Substitutions in an antibody Fv against a DUF4015 domain-containing protein

The target was a DUF4015 domain-containing protein from a marine sediment metagenome.

Target sequence: MNSPDWYSPDSIDYSSSQIIWLMPHLQDIKTGFWPPRHSEVGYSGSSKGRVINKEAKFTKPCIVAAELEVKIEKQGLDGILLEYIYSNPQNYYENVQHVANALRVPTDEIFQRMRKTLERMTQ

Starting Fv, numbered sequentially along each chain: VH: EVQLVESGGGLVQPGGSLRLSCAASGFTLSDYAMHWVRQAPGKGLEWVAYIRLKGSGTSYADSVKGRFTISADTSKNTAYLQMNSLRAEDTAVYYCARQDDLLFLPFDYWGQGTLVTVSS VL: DIQMTQSPSSLSASVGDRVTITCRASQSNIYTLAWYQQKPGKAPKLLIYSASTLQSGVPSRFSGSRSGTDFTLTISSLQPEDFATYYCQQMNFSSPRWTFGQGTKVEIK

Computed backbone of the complex, before any changes:
């Protein structure tokens, strides 16, 4: 089991790795759904389903989502590009190429922009 | 001029322990993922472990889980691999490698390797 | 686990030959692949990332391509310094995230 594949809501301090990990899940965590640990697929259903915990833990995901959205908004276009590029990791290189083509720049420039954007988002 | 220098390899008996070091220069260790990759004599490359200090953790190949521990010391800009309960099949050259994992890039810099021999 | 199968496991070629090495991923959920060159007694050297992008300083005779789960490294005109072992490496978001092919040794004919 690989530890970097999952973060608990209470462990979020918005490091660059955590920001990247959050991006594919942002729409779900906005509704209070936190991704299950990868070994927990049988506990409360699929990653699409949301189960209200009796301990009322859903407000922490919504707070994390709101804080992340503020960080994205502060970056302007670079935040939009970062959210697009990292929203579906299986398409990462395709998304980078699409952005590079749209902006008419080499992919290396997109990599540099994303690294700088992540650094700014961590404060 | 990014550089990685491994050290700490040697001859050890089965069941023994070694600690490998990977001294990094030309970049800040905590900004990257650091990996150990091993290569048995005449064989291919096998990923062993990685560490990402900020907002990440550690991960290990199944073949070494519970026996090996990766760590790092940011004040020395050095990564470590503590190898316990060594077996003959752990005999290999051990490389450390750097990954810009935030950009999903592969291992762009490697050290020269350090040989670990586990033999009676 | 995702397996990377390289073919051939070895080949013999002459200077000036066009050489093609293939990696096949056992699953379609990998998102990218890298190619490394390794000479005896040396560490691997990154040649290609993102399946087709040359690393800085790598000669233009090297190229890479992808078709589905099949990845190809091509050396358009083999040079004396290209006799080495070549490894592919896949990356994906599931475990394992870093898997190497078994290698292809390119030998002088």
């Amino acid at each position: 089991m690989n530890s970097p594949d999952w973060y608990s809501p209470d462990s979020i301090d918005y490091s660059s790795s955590q920001i990247i990990w959050l991006m594919p899940h942002l729409q779900d965590i906005k509704t209070g759904f936190w991704p299950p640990r990868h070994s927990e697929v049988g506990y409360s259903g699929s990653s699409k389903g949301r189960v209200i915990n009796k301990e009322a833990k859903f407000t922490k995901p919504c707070i994390v989502a709101a804080e992340l959205e503020v960080k994205i908004e502060k970056q302007g276009l670079d935040g939009i590009l970062l959210e697009y590029i990292y929203s579906n990791p299986q398409n990462y290189y395709e998304n980078v190429q699409h952005v590079a083509n749209a902006l008419r720049v080499p992919t290396d420039e997109i990599f540099q922009r994303m690294r700088k954007t992540l650094e700014r988002m961590t404060q | 001029e990014v550089q990685l220098v491994e050290s700490g390899g040697g001859l050890v008996q089965p069941g023994g322990s070694l600690r490998l070091s990977c001294a990094a220069s030309g970049f800040t260790l905590s900004d990257y993922a650091m990996h150990w990759v091993r290569q048995a004599p005449g064989k291919g490359l096998e990923w062993v472990a990685y560490i990402r200090l900020k907002g990440s953790g550690t991960s290990y190949a199944d073949s070494v889980k519970g026996r090996f521990t990766i760590s790092a010391d940011t004040s020395k800009n050095t990564a470590y691999l503590q190898m316990n309960s060594l077996r003959a099949e752990d005999t290999a050259v051990y490389y450390c490698a750097r990954q810009d994992d935030l950009l999903f890039l592969p291992f762009d810099y490697w050290g020269q390797g350090t040989l670990v021999t586990v033999s009676s | 686990d995702i397996q990377m199968t390289q073919s051939p496991s070895s080949l013999s070629a002459s200077v000036g030959d066009r050489v093609t090495i293939t990696c096949r991923a056992s699953q379609s959920n990998i998102y990218t692949l890298a190619w490394y060159q390794q000479k005896p007694g040396k560490a691997p050297k990154l040649l290609i990332y993102s399946a087709s992008t040359l690393q800085s300083g790598v000669p233009s005779r090297f190229s890479g391509s992808r078709s589905g789960t099949d990845f190809t490294l091509t050396i358009s005109s083999l040079q004396p310094e290209d006799f080495a072992t070549y490894y592919c490496q896949q990356m994906n978001f599931s475990s394992p995230r870093w898997t190497f092919g078994q290698g292809t040794k390119v030998e002088i004919k």

All structures and binding outcomes here were predicted computationally, and none was measured.

The first variant combined heavy-chain Thr58Ile and Phe104Met with light-chain Phe93Tyr. On the target, Thr58 had grazed Ser3, Phe104 had packed against Ile20, Tyr86, Pro89 and Tyr92, and Phe93 had rested on Pro89 and Gln90. The predicted grip loosened, so the starting design remained the parent sequence. Met104 kept a backbone hydrogen bond to target Tyr93 but packed only against Tyr92, and light-chain Tyr93 only against target Pro89. Losing the ring at 104 was a plausible cause, though not an isolated one.

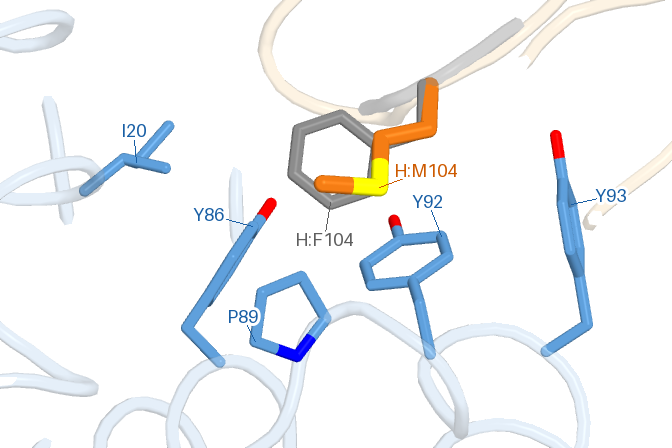
Heavy-chain Phe104Met, old side chain gray and new orange, with target Ile20, Tyr86, Pro89, Tyr92 and Tyr93 in blue. Only one of the repeated predictions is pictured each time, with dashes for its possible hydrogen bonds; only those that persist from model to model count as bonds in the text.

Next came heavy-chain Ser56Gly, Gly57Ile and Phe104Tyr. Ser56 and Gly57 had only skimmed the target around Pro4, while Phe104 had covered the patch just described. This variant was predicted to bind more avidly and became the parent sequence. Ile57 packed against target Pro4, and Tyr104 still reached Ile20, Tyr86 and Tyr92. Adding a nonpolar contact while keeping an aromatic ring may explain the gain.

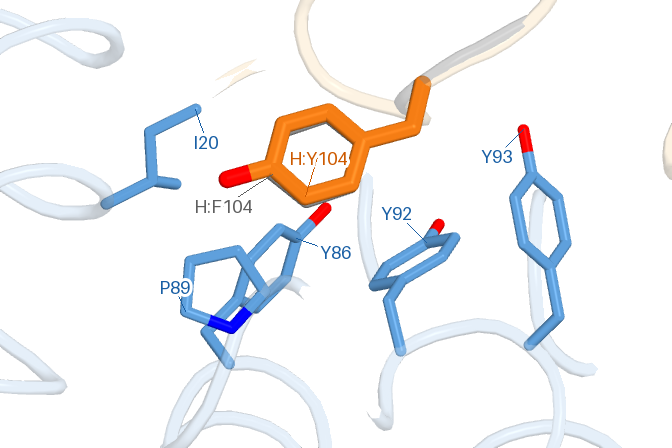
Heavy-chain Phe104Tyr with target Ile20, Tyr86, Pro89 and Tyr92.

Heavy-chain Gly56Gln and Leu102Gln were tried with light-chain Thr32Met. Gly56 had brushed target Asn2, Leu102 in CDR-H3 had nestled against Ser16, Ser17 and Ile20, and Thr32 had touched Tyr93. Modelled binding was far looser. No reliable bound arrangement emerged, so the cause was uncertain, but a polar amide may suit target Ile20 poorly.

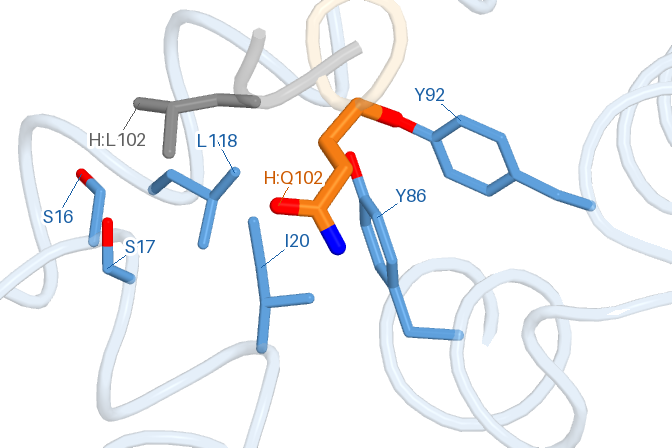
Heavy-chain Leu102Gln with target Ser16, Ser17, Ile20 and Tyr86.

Heavy-chain Thr58Tyr and Leu102Trp replaced a threonine at the fringe of target Met1 and Asn2, and the same leucine, whose backbone hydrogen-bonded to target Tyr86. The computed grip slackened greatly, and the Fv could not be placed with confidence. Tryptophan is hydrophobic but may have been too bulky here, although Tyr58 could also have contributed.

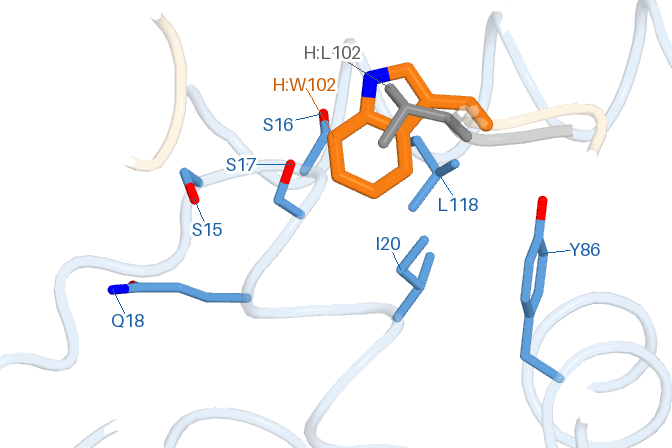
Heavy-chain Leu102Trp overlaid on the parent pose, with target Ser16, Ser17, Ile20 and Tyr86.

Heavy-chain Leu103Ser came with light-chain Ser94Ala and Pro96His. Leu103 had leaned on target Phe111, its backbone hydrogen-bonded to Tyr92, while Pro96 and, faintly, Ser94 had touched target Asp5. The variant was expected to bind far less avidly than the parent sequence. Its structure was too uncertain to read, but a small polar serine would probably cover Phe111 poorly.

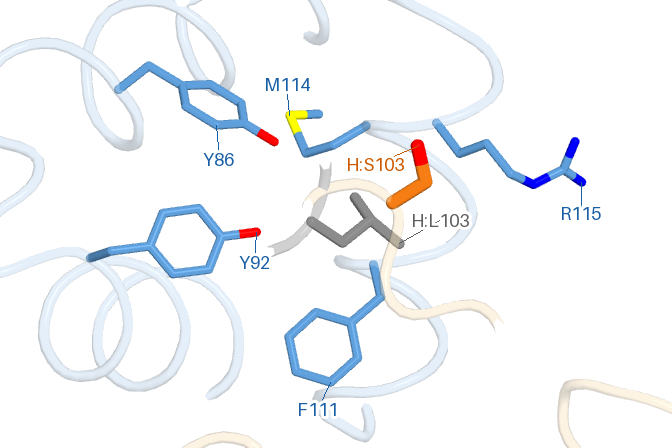
Heavy-chain Leu103Ser with target Tyr92, Phe111 and Met114.

Heavy-chain Tyr104Ile and Leu105Ile changed the ring lying on target Ile20, Tyr86 and Tyr92, and a neighbour lying on Phe111. For this pair, the prediction was much looser binding, with no dependable complex. Both replacements were hydrophobic, which suggested that side-chain shape mattered too.

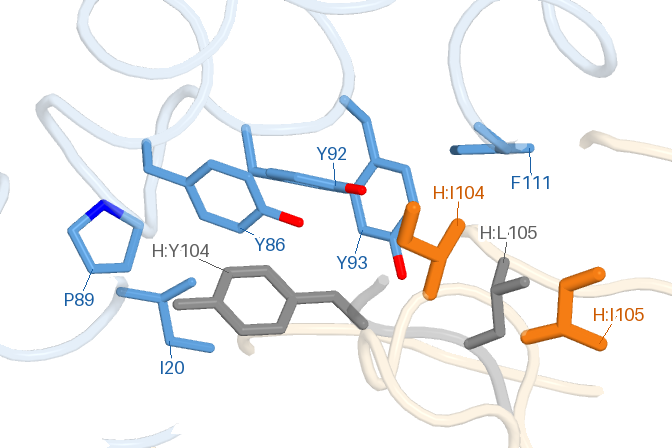
Heavy-chain Tyr104Ile and Leu105Ile overlaid on the parent pose, with target Ile20, Tyr86, Tyr92 and Phe111.

Light-chain Thr32Tyr and Ser50Phe enlarged small polar residues that had both contacted target Tyr93. The predicted grip tightened, and both were carried forward. Phe50 packed against target Tyr92 and Tyr93, whereas Tyr32 found no lasting contact. Target Tyr93 gained a hydrogen bond with light-chain Thr53 and lost its bond to the heavy-chain Tyr104 backbone. Ring-against-ring packing was a likely benefit, though neither substitution was tested alone.

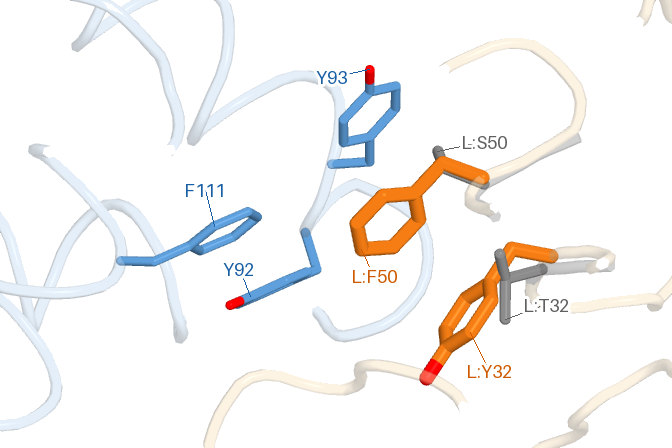
Light-chain Ser50Phe and Thr32Tyr with target Tyr92, Tyr93 and Phe111.

Heavy-chain Leu102Arg was tried by itself, at a leucine that now touched target Leu118 as well as Ser16, Ser17 and Ile20. It was predicted to bind much less avidly than the parent sequence and gave no trustworthy pose. Together with the glutamine and tryptophan variants, this suggested a site suited to a medium-sized nonpolar side chain.

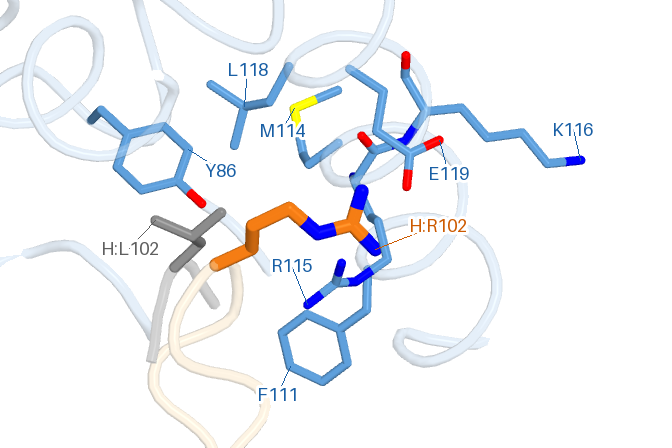
Heavy-chain Leu102Arg overlaid on the parent pose, with target Tyr86, Arg115 and Leu118.

Heavy-chain Asp100Glu was paired with light-chain Phe50Leu. Asp100 had formed a salt bridge with target Arg115, and Phe50 had lain against Tyr92 and Tyr93. Computed binding was far looser, and the new contacts could not be established. Glutamate's extra length might have misplaced the charge, or leucine might have substituted poorly for the ring.

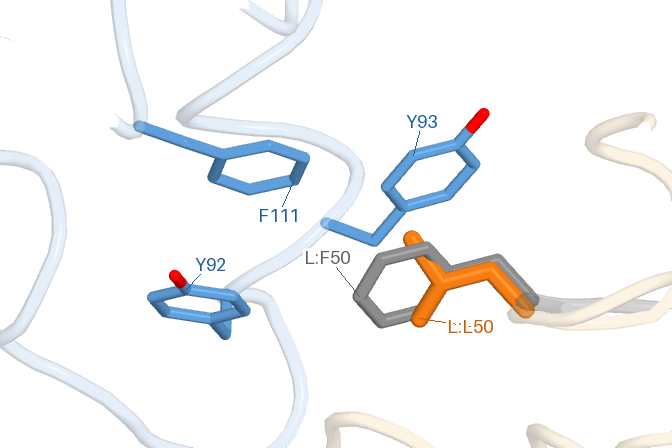
Light-chain Phe50Leu overlaid on the parent pose, with target Tyr92, Tyr93 and Phe111.

Heavy-chain Gly56Gln then returned alone, at a CDR-H2 glycine that by now had no stable target contact. The modelled grip tightened, making this the parent sequence. Gln56 packed against target Met1 and formed a backbone-to-backbone hydrogen bond with Asn2. The heavy-chain Gly55 backbone also bonded to Asn2, heavy-chain Ser59 met target Pro4, and light-chain Tyr32 settled against target Tyr92. Glutamine probably helped hold the target's N-terminus along the loop, which pointed to its companions as the trouble in the earlier combination.

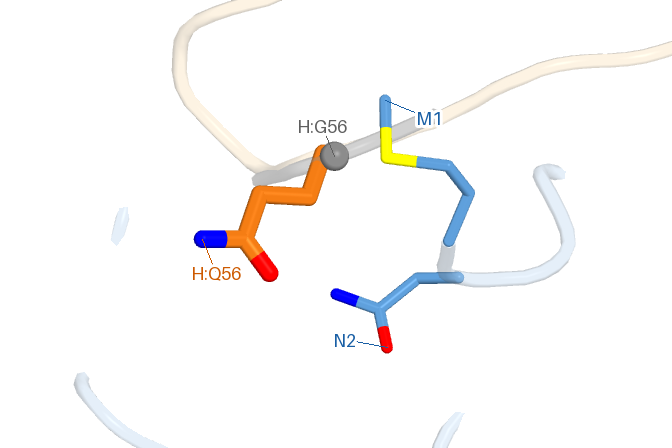
Heavy-chain Gly56Gln with target Met1 and Asn2.

Heavy-chain Tyr104Ile was also revisited alone, replacing the ring that spanned target Ile20, Tyr86 and Tyr92. The variant was expected to bind far less avidly than the parent sequence. Ile104 reached only Tyr92, and CDR-H2 lost hydrogen bonds to target Asn2. Like methionine, isoleucine apparently could not cover this patch as a broad aromatic ring did.

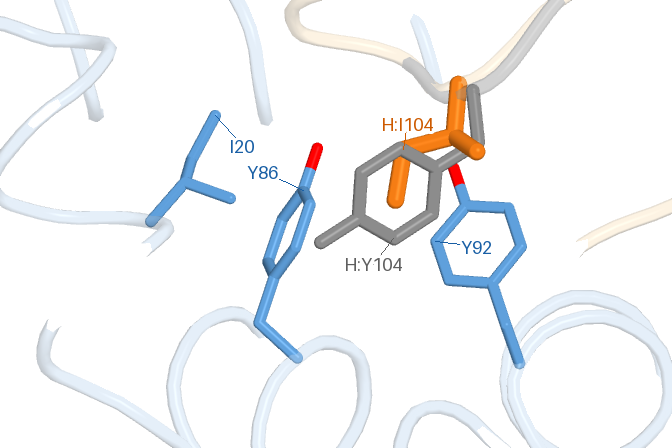
Heavy-chain Tyr104Ile with target Ile20, Tyr86 and Tyr92.

Another variant carried heavy-chain Tyr32His and light-chain Tyr32Lys. The heavy-chain tyrosine had just grazed target Arg115, while the light-chain one had packed against target Tyr92 and hydrogen-bonded to the backbone of Pro89 and Tyr92. Predicted binding was much looser, with no credible placement. The light-chain change was the likelier cause, since that tyrosine had more to lose.

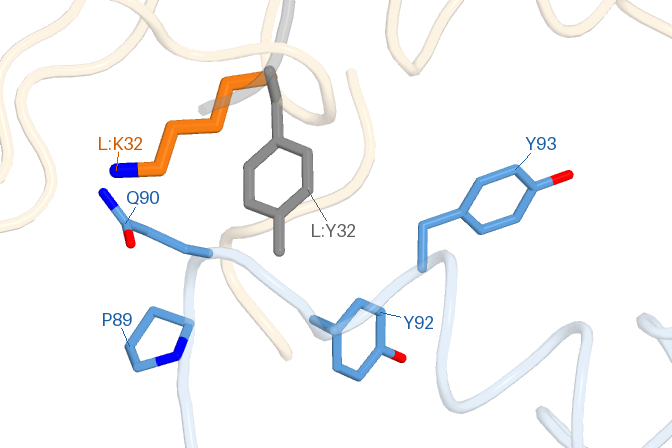
Light-chain Tyr32Lys overlaid on the parent pose, with target Pro89, Gln90, Tyr92 and Tyr93.

Heavy-chain Arg52Glu and Leu103Asp were combined with light-chain Phe50Ser. On the target, Arg52 had brushed Ser17, Leu103 had covered Phe111, and Phe50 had covered Tyr92 and Tyr93. The computed grip weakened sharply, leaving the binding geometry unresolved. Putting charged or polar groups against those aromatic surfaces probably gave up hydrophobic packing.

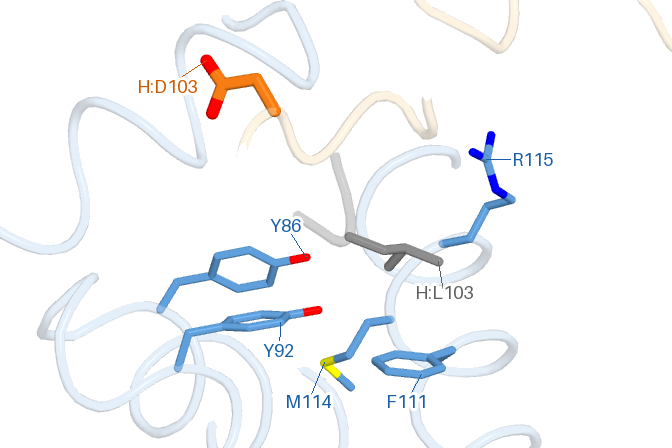
Heavy-chain Leu103Asp overlaid on the parent pose, with target Tyr92, Phe111 and Arg115.

Light-chain Tyr31Asp and Arg97Leu replaced a tyrosine resting on target Gln90 and an arginine without a consistent target contact. This variant was predicted to bind far less avidly than the parent sequence. Asp31 hydrogen-bonded to Gln90 and heavy-chain Ile57 gained target Ser3, but heavy-chain Tyr50 left Pro4, and heavy-chain Gly55 and Gln56 lost their bonds to Asn2. The local contacts did not explain so large a drop, so the effect may have been indirect.

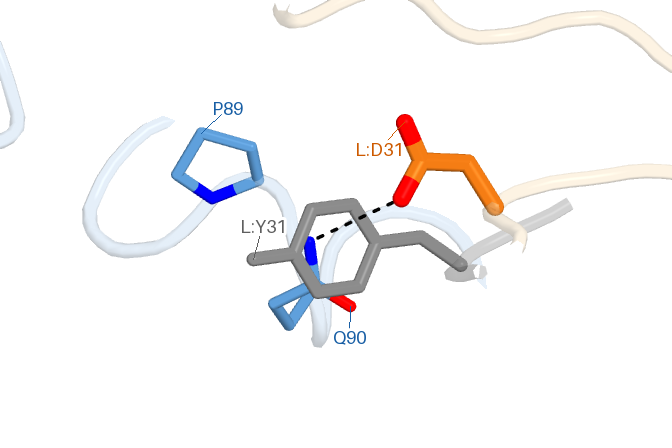
Light-chain Tyr31Asp with target Pro89 and Gln90.

Heavy-chain Ile57Val and light-chain Tyr32Val shortened the residues touching target Pro4 and target Pro89 and Tyr92, respectively. Here the modelled binding was far looser. Val57 still met Pro4, but Val32 had no persistent contact. Light-chain Phe50 gained target Phe111, while heavy-chain Gln56 lost its bond to Asn2 and heavy-chain Tyr104 left Ile20. Valine's lack of tyrosine's reach and hydroxyl seemed the likelier problem.

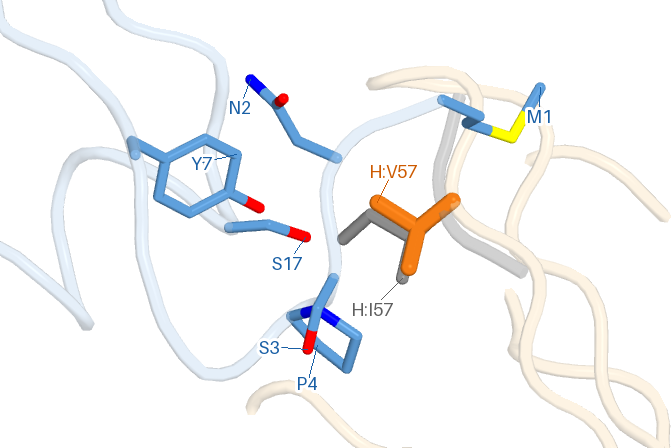
Heavy-chain Ile57Val with target Asn2, Ser3 and Pro4.

Heavy-chain Asp100Ile changed only the salt-bridge partner of target Arg115. The predicted grip loosened greatly, and no convincing complex was found. Isoleucine cannot pair with arginine's charge, and the earlier glutamate variant hinted, less cleanly, that length mattered as well.

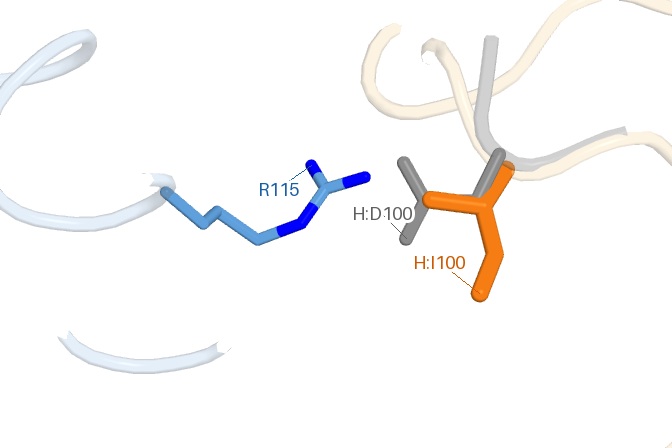
Heavy-chain Asp100Ile overlaid on the parent pose, with target Arg115.

Heavy-chain Tyr32Thr, Lys54Asn and Tyr104Lys were tried together. Tyr32 and Lys54 had lightly touched target Arg115 and Ser17, respectively, while Tyr104 had occupied its patch on Ile20, Tyr86 and Tyr92. The variant was expected to bind much less avidly than the parent sequence. Its pose was unreliable, but the result fitted the other variants lacking a ring at 104.

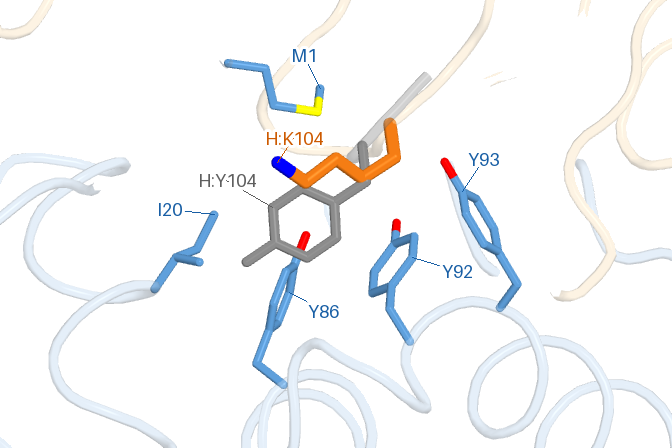
Heavy-chain Tyr104Lys with target Ile20, Tyr86 and Tyr92.

The best design carried heavy-chain Ser56Gln (by way of glycine), Gly57Ile and Phe104Tyr, plus light-chain Thr32Tyr and Ser50Phe. It had a confidently modelled interface and was predicted to bind far more tightly than the start.

Final Fv: VH: EVQLVESGGGLVQPGGSLRLSCAASGFTLSDYAMHWVRQAPGKGLEWVAYIRLKGQITSYADSVKGRFTISADTSKNTAYLQMNSLRAEDTAVYYCARQDDLLYLPFDYWGQGTLVTVSS VL: DIQMTQSPSSLSASVGDRVTITCRASQSNIYYLAWYQQKPGKAPKLLIYFASTLQSGVPSRFSGSRSGTDFTLTISSLQPEDFATYYCQQMNFSSPRWTFGQGTKVEIK

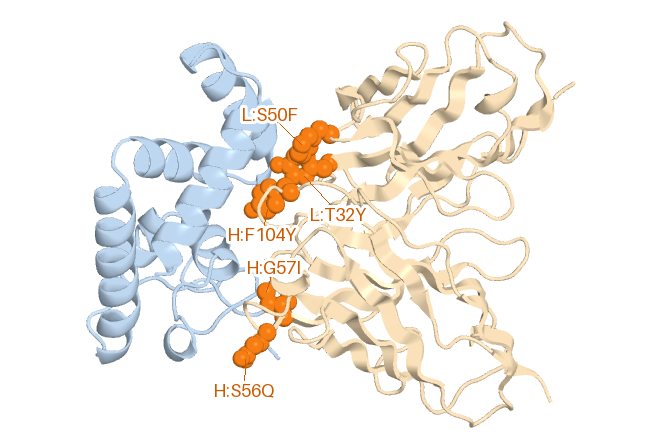
The whole final complex, target pale blue and binder pale orange, with side chains that differ from the start as orange spheres.

For this target, the predictions favored a closely fitted CDR-H3. That meant heavy-chain aspartate at 100 for target Arg115, leucine at 102 against Ser16 and Ser17, leucines at 103 and 105 over Phe111, and an aromatic ring at 104 across Ile20, Tyr86 and Tyr92. On the light chain, they favored tyrosine at 31 on target Gln90, tyrosine at 32 reaching the backbone of Pro89 and Tyr92, and phenylalanine at 50 against Tyr92 and Tyr93. In CDR-H2, heavy-chain glutamine at 56 and isoleucine at 57 engaged the target's N-terminus through packing and backbone hydrogen bonding.

The clearest things to avoid, each predicted to weaken binding greatly on its own, were isoleucine at heavy-chain 100 or 104 and arginine at 102. Combined variants also argued, less firmly, against polar or oversized residues at heavy-chain 102, polar ones at 103, and removing the light-chain rings at 31, 32 and 50.